# Side-chain swaps in a minibinder against an archaeal DUF473 domain-containing protein

Target, a DUF473 domain-containing protein from Archaea: MRYVVLSGISQQVLKSLETNKVKTIEIRSPHNFLSALETNVGDVIFLTSTSLEDVRPGTTGIIAKINEKQISMHRMVQRTEDFYEEAEVQMARLQLQMKGHARVRRAECCAIGEATVVDADEMKFFEGR

Starting minibinder: MTYYEKLMELVYKYDVDYDQEDNKIILEFEYEKDGKKPYKYYEIEAYEGTDKNLYKEAYDFLYEVFILN

Here is the predicted structure of the unmutated complex.
């Protein structure tokens, strides 16, 4: 089954999602943000601690349903007598519900600016402790 | 306490200029740092989703600036 991928997710976040079944994550990295932008509430997505460039057949991860999605823009300005700084950051915030584990069968190479997608098989019994 | 109430406590305590529209919160303030009074402007706007998470985000921002720093 095809899933949008969030890669490089910390092991601590993945374990918390697995244990608590529901977790909200904040997405700031550009590649994960582009992937999150292409998702909808109700979608099931694949999350892995493996970095994007290392995702390949056999990579394991968690599949989770998106319960809530927020796309926001944060704009910050700071000025003093000596300088002016401005930053603008877009962020995705996802509330996720644990659905199970999956293993990548085929990773799809994506162009810059596109969501990362994998073809993965859902695992009924967790392997890879 | 709701995050709106938590946010308002910091807004009043630190004399923050607060403005809100439907899905947007704006905070403006001066604070003291290293003998200077830098001015900060912070804006958060939701393009998709609900505005209830905005109070938490604004609260966390002020908490980081005034309490953790």
């Amino acid at each position: 089954m095809r899933y949008v991928v969030l890669s490089g997710i910390s092991q601590q976040v993945l374990k918390s999602l697995e244990t608590n079944k529901v977790k909200t994550i904040e997405i700031r990295s550009p590649h994960n943000f582009l992937s999150a932008l292409e998702t909808n509430v109700g979608d099931v997505i694949f999350l892995t601690s493996t970095s994007l460039e290392d995702v390949r057949p056999g990579t394991t991860g968690i599949i989770a349903k998106i319960n809530e999605k927020q796309i926001s823009m944060h704009r910050m300005v700071q000025r003093t007598e000596d300088f002016y700084e401005e930053a603008e950051v877009q962020m995705a915030r996802l509330q996720l519900q644990m659905k199970g584990h999956a293993r990548v069968r085929r990773a799809e190479c994506c162009a810059i600016g596109e969501a990362t997608v994998v073809d993965a098989d859902e695992m009924k019994f967790f392997e890879g402790r | 306490m709701t995050y709106y109430e938590k946010l308002m406590e910091l807004v009043y305590k630190y004399d923050v200029d607060y403005d809100q529209e439907d899905n947007k919160i704006i905070l403006e303030f001066e604070y003291e740092k290293d003998g200077k009074k830098p001015y900060k402007y912070y804006e958060i706007e939701a393009y998709e989703g609900t505005d209830k998470n905005l109070y938490k985000e604004a609260y966390d921002f002020l908490y980081e600036v005034f309490i953790l720093n």

All structures and all effects of sequence changes described here are computed predictions, not measurements.

## Trial 1: Y42V+E57D

As long as Y42V+E57D is included, the binder is predicted to underperform the running best, here the starting design. Before the swaps, binder Y42 on strand 3 hydrogen-bonds to target H74 and rests on target M76, while binder E57 on helix 2 forms a salt bridge with target R93. Valine removes both ring and hydroxyl, but the variant cannot be placed reliably, and this trial cannot separate the swaps.

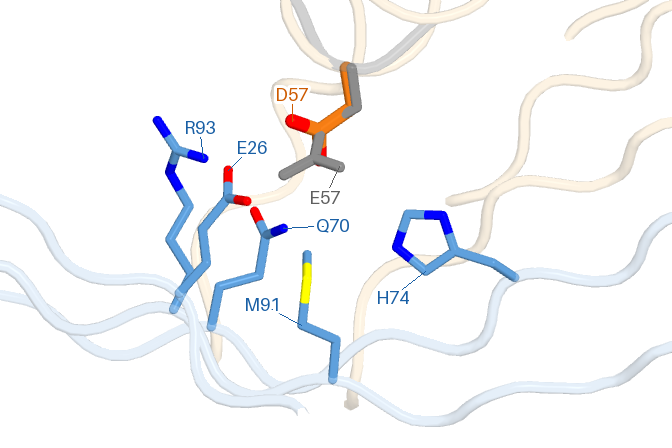
E57D near target E26, Q70, H74, M91 and R93, with the variant overlaid on the earlier pose (old side chain gray, new orange, target residues blue). Dashes in these pictures mark polar contacts in a single prediction; the text follows the consensus of the predictions, so the two can differ.

## Trial 2: K40Y+E48Q

The K40Y+E48Q mutant is expected to bind about as well as the running best. Binder Y40 still lies against target Q78 but lacks the lysine's hydrogen bond. Binder Q48 keeps the backbone pairing with target I71 and adds a hydrogen bond to target K69, while binder Y42 leaves target M76. These gains and losses may cancel.

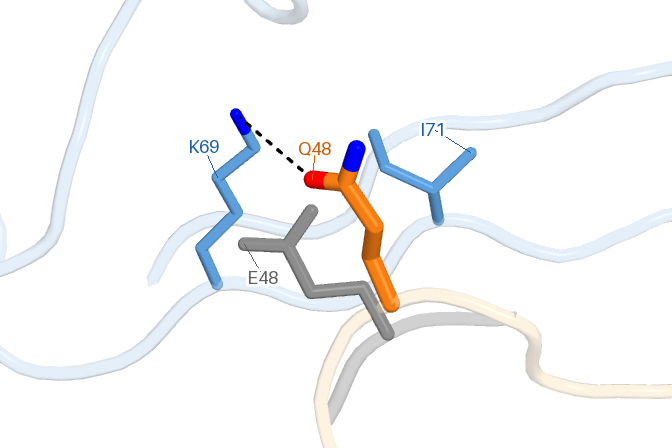
E48Q beside target K69 and I71.

## Trial 3: Y41F+G49D

What Y41F+G49D does is reduce predicted binding. Binder Y41 originally pairs with target V77 through the backbone and leans on it, while binder loop residue G49 only grazes target K69 and Q70. No dependable pose remains. Either the missing hydroxyl or the loss of glycine's flexibility could contribute.

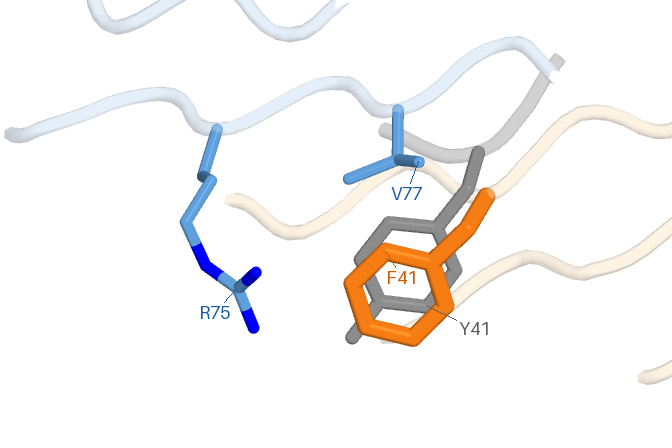
Y41F beside target R75 and V77.

## Trial 4: K40I

With K40I in place, modelled binding is about the same as for the running best. Isoleucine stays against target Q78 without hydrogen-bonding to it, and binder Y42 again loses target M76. Together with trial 2, this suggests that the lysine's charge and hydrogen bond are dispensable.

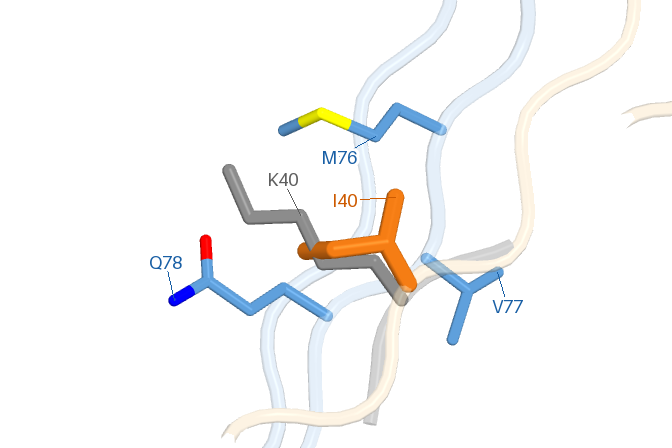
K40I beside target M76, V77 and Q78.

## Trial 5: Y41L+Y42V+E48I

When it carries Y41L+Y42V+E48I, the binder is predicted to fall short of the running best. The original residues engage target V77, H74 with M76, and K69 with I71, respectively. The variant has no trustworthy placement. Sharing Y42V with trial 1 casts suspicion on that swap without isolating it.

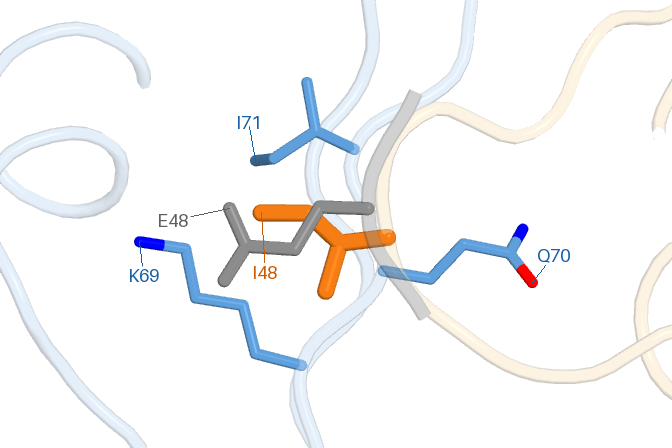
E48I near target K69, Q70 and I71, with the variant overlaid on the earlier pose.

## Trial 6: K36Y+E43L

The K36Y+E43L mutant is expected to bind far less avidly than the running best. Binder K36 normally forms a salt bridge with target D82, and binder E43 pairs its backbone with target R75. Both swaps remove a charge complementary to the partner residue, a plausible cost, although the new contacts cannot be resolved.

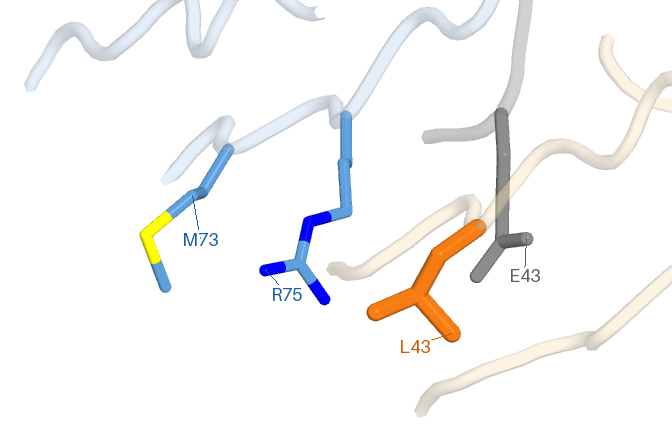
E43L beside target M73 and R75.

## Trial 7: Y39E+E45F

The net effect of Y39E+E45F is to leave predicted binding roughly as it was. The pose, however, changes. Binder Y39 and E45 originally pair with the backbone of target R79 and M73. In the variant, binder E39 forms a salt bridge with target K124 and binder F45 has no consistent partner, so the result says little about tolerance in the original pose.

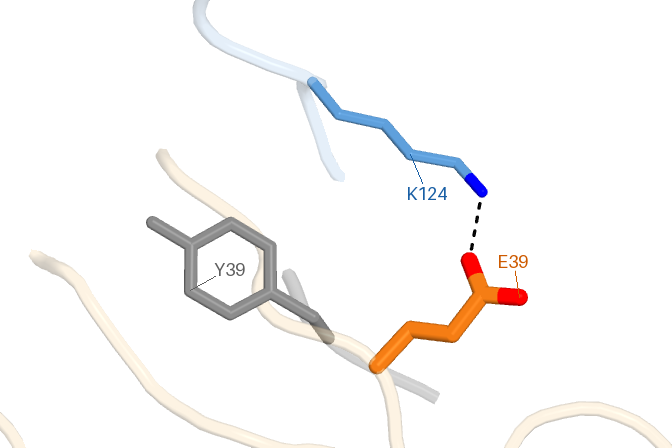
Y39E beside target K124, with the old binder overlaid on the new pose.

## Trial 8: Y39Q+K40H+E43Y

With Y39Q+K40H+E43Y in place, computed binding is much weaker than for the running best. The replaced residues meet target R79, Q78 and R75, respectively, and no reliable pose survives. As in trial 6, the glutamate opposite target R75 is gone, but losing the aromatic ring against target R79 may also matter.

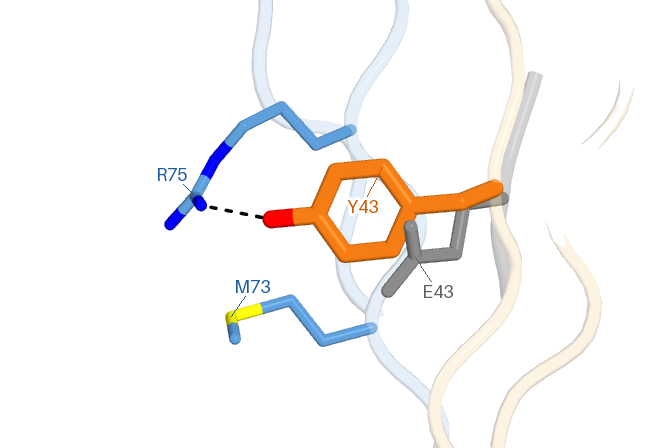
E43Y beside target M73 and R75.

## Trial 9: E45F

Carrying E45F alone, the binder is predicted to underperform the running best. Binder E45 pairs with target M73 through the backbone, which phenylalanine could in principle also do. The variant's placement is uncertain, and the contacts do not explain the loss. The comparison suggests that Y39E compensates in trial 7 by supporting another pose.

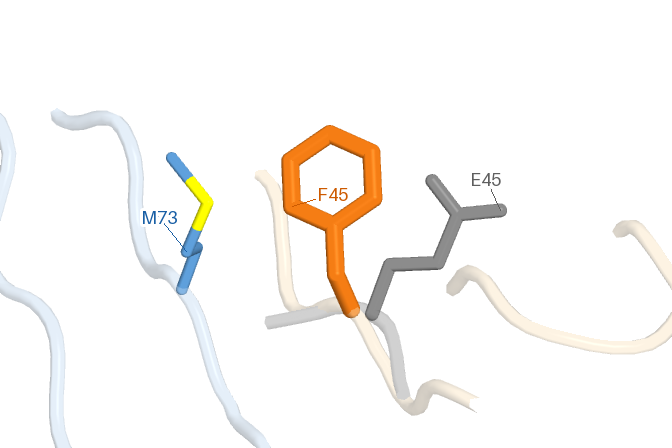
E45F beside target M73.

## Trial 10: E43Q+I44Y

The E43Q+I44Y mutant is expected to bind much less avidly than the running best. Glutamine keeps the size of binder E43 but removes its charge opposite target R75. Tyrosine adds bulk where binder I44 sits against target S72 and H74. Without a dependable pose, lost attraction and crowding both remain possible causes.

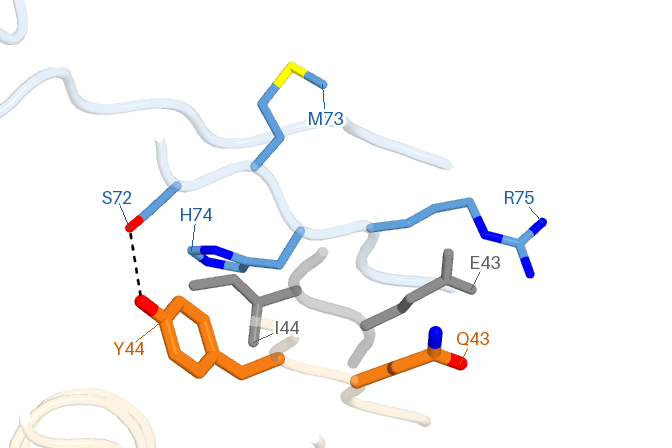
I44Y and E43Q beside target S72, M73, H74 and R75.

## Trial 11: E57H

What E57H does, essentially, is leave modelled binding unchanged. Histidine keeps the contact with target H74, but gives up both the salt bridge to target R93 and the like-charge approach to target E26. Losing an attraction and a repulsion may balance out, though the pose also differs.

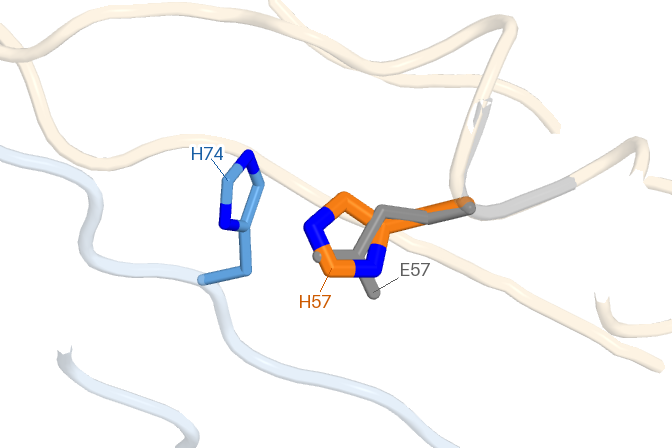
E57H beside target H74, with the old binder overlaid on the new pose.

## Trial 12: E57D

With E57D in place, predicted binding is stronger than for the running best, and the swap is carried forward. Aspartate keeps the contact with target H74 and the salt bridge to target R93, and remains near target E26. Binder K56, however, no longer lies close to target R93, so the shorter acid may indirectly relieve a repulsion. This result also points to Y42V as the harmful swap in trial 1.

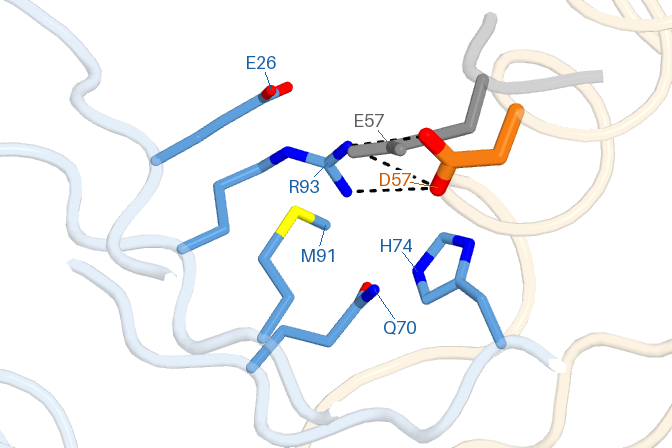
E57D near target E26, Q70, H74, M91 and R93.

## Trial 13: P38T+Y41L+E48I

As long as P38T+Y41L+E48I is included, the binder is predicted to outbind the running best, and all three swaps are kept. Binder P38 only brushes the target, whereas threonine settles against target Q78 and T80 and generally suits a strand better than proline. Binder L41 preserves the pairing and packing with target V77.

Binder position 48 loses its steady contacts with target K69 and I71, and binder Y47 leaves target M73. Meanwhile, binder T50 comes against target K69 and Q70 and hydrogen-bonds to the backbone of target I71. No single swap can be credited.

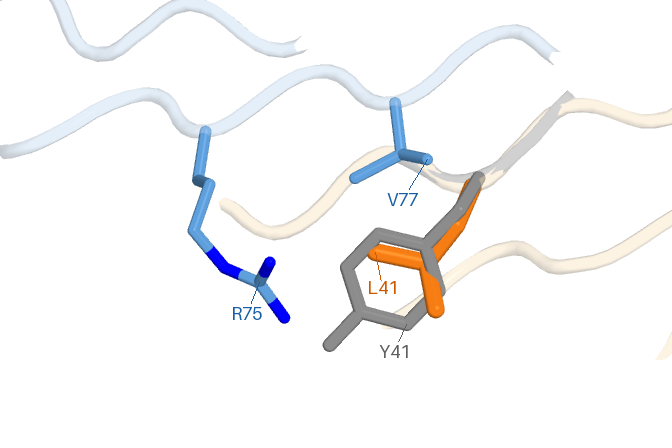
Y41L beside target R75 and V77.

## Trial 14: Y39E+Y42V

The Y39E+Y42V mutant is expected to bind far less avidly than the running best. In an altered pose, binder E39 merely skims target R79 and T80, without the tyrosine's backbone pairing. Binder V42 meets target Q78 instead of H74 and M76. The tyrosines may therefore help hold the strand in position.

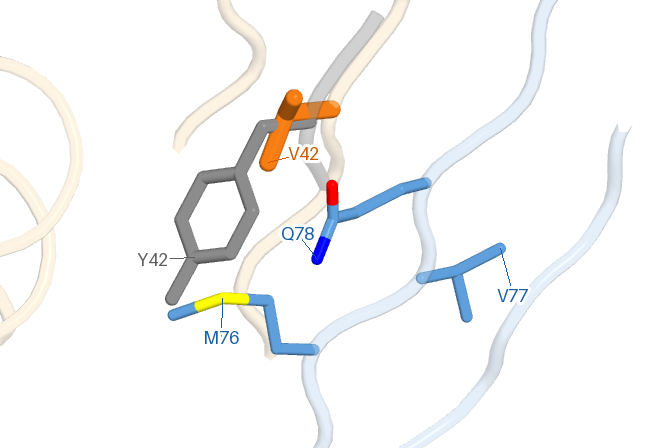
Y42V near target M76, V77 and Q78, with the old binder overlaid on the new pose.

## Trial 15: L41F+E43Y+E45L

The effect of L41F+E43Y+E45L is a sharp drop in predicted binding. In the running best, these positions pair with target V77, R75 and M73, and binder E43 also forms a salt bridge with target R75. Tyrosine cannot replace that charge pair, though the other swaps may contribute and the variant cannot be positioned with confidence.

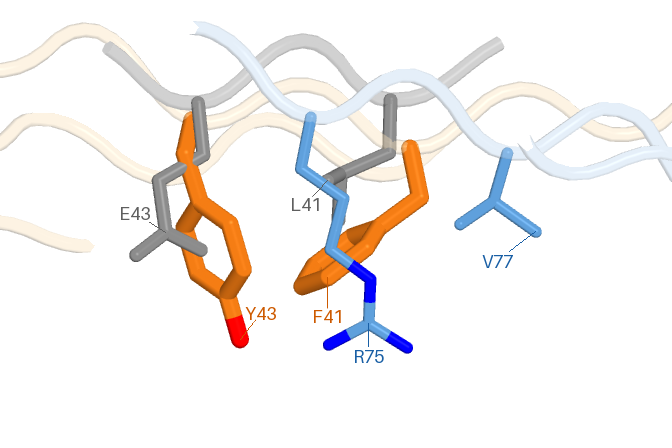
E43Y and L41F beside target R75 and V77.

## Trial 16: E45H+A46L

With E45H+A46L in place, computed binding is stronger than for the running best, and both swaps are carried forward. Binder H45 retains the backbone pairing with target M73 and adds packing against it. Binder L46 reaches target Q70, where alanine only grazes target I71 and S72.

Nearby, binder Y47 regains target M73, and binder I48 pairs with and rests on target I71. Binder I44 loses target S72, and binder T50 no longer packs against target K69 and Q70. The two swaps together appear to seat this end of the strand more fully.

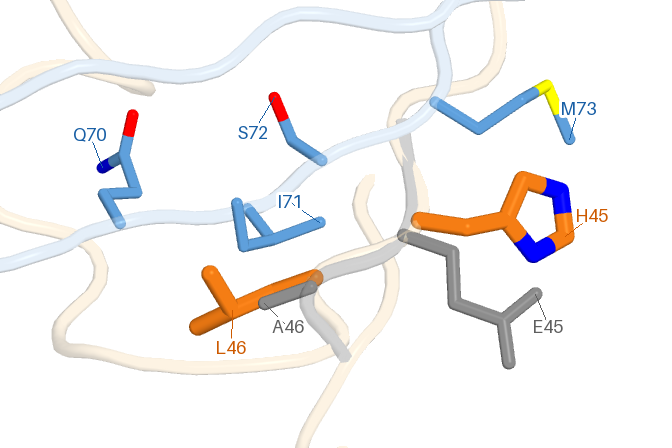
E45H and A46L beside target Q70, I71, S72 and M73.

## Trial 17: K37M+L46M+K52H

When it includes K37M+L46M+K52H, the binder is predicted to underperform the running best. Binder position 37 stays marginal, and binder M46 touches target S72 as well as Q70. Binder H52 loses the lysine's salt bridge to target E68, and binder N53 shifts from target R93 to Q70. The lost charge pair is a plausible but unisolated cause.

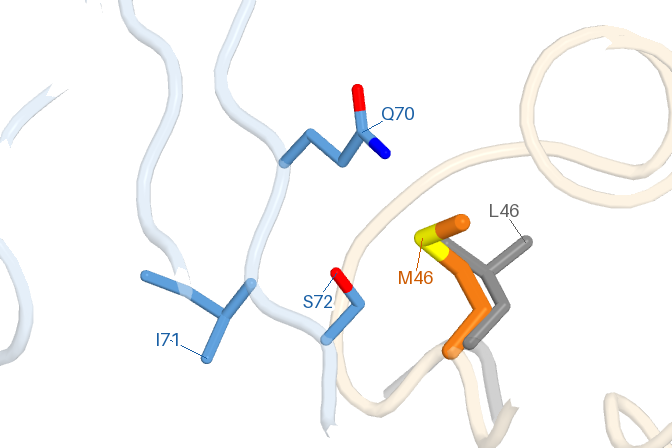
L46M beside target Q70, I71 and S72.

## Trial 18: D51Q

The D51Q mutant is expected to bind much as the running best does, and the swap is not kept. Neither side chain at this binder loop position makes a lasting target contact, consistent with the lack of effect.

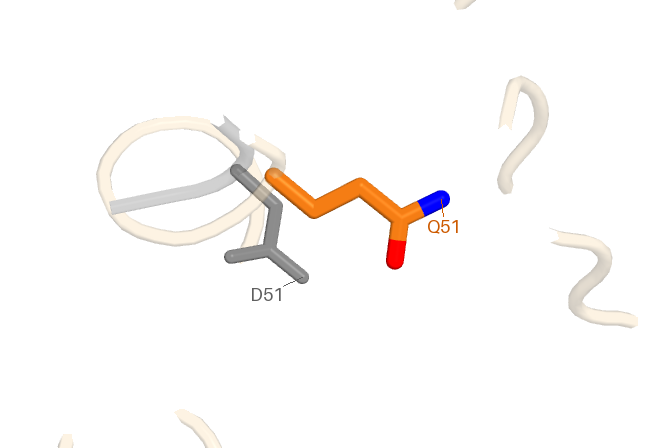
D51Q, with no target residue close enough to be drawn.

## The best design and what the target favors

The best design combines P38T+Y41L+E45H+A46L+E48I+E57D. It is predicted to bind far better than the starting design, with a confidently modelled interface.

Final sequence: MTYYEKLMELVYKYDVDYDQEDNKIILEFEYEKDGKKTYKLYEIHLYIGTDKNLYKDAYDFLYEVFILN

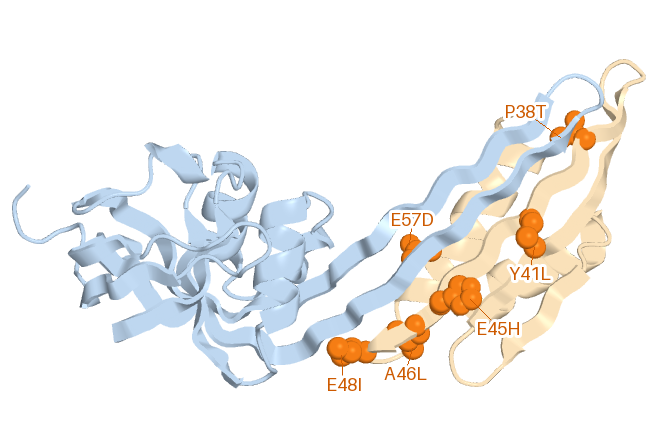
The final complex, with the target pale blue, the binder pale orange and side chains that differ from the start as orange spheres.

The predictions favor a binder strand that pairs its backbone with target I71, M73, V77, R75 and R79. Along that strand, they favor tyrosine at binder 39 against target R79 and at binder 42 against target H74 and M76. Further packing comes from binder T38, L41 and I48, and from H45 and L46, each set supported only as a group. Binder position 40 accepts uncharged side chains that still reach target Q78.

Complementary charges flank the pairing in the model: binder E43 meets target R75, binder K36 and K52 meet target D82 and E68, and binder D57 meets target R93, where aspartate is preferred to glutamate.

The predictions argue against valine at binder 42 and a lone swap to phenylalanine at binder 45. They also caution against replacing binder E43: every variant lacking it fares far worse, although each carries other swaps too.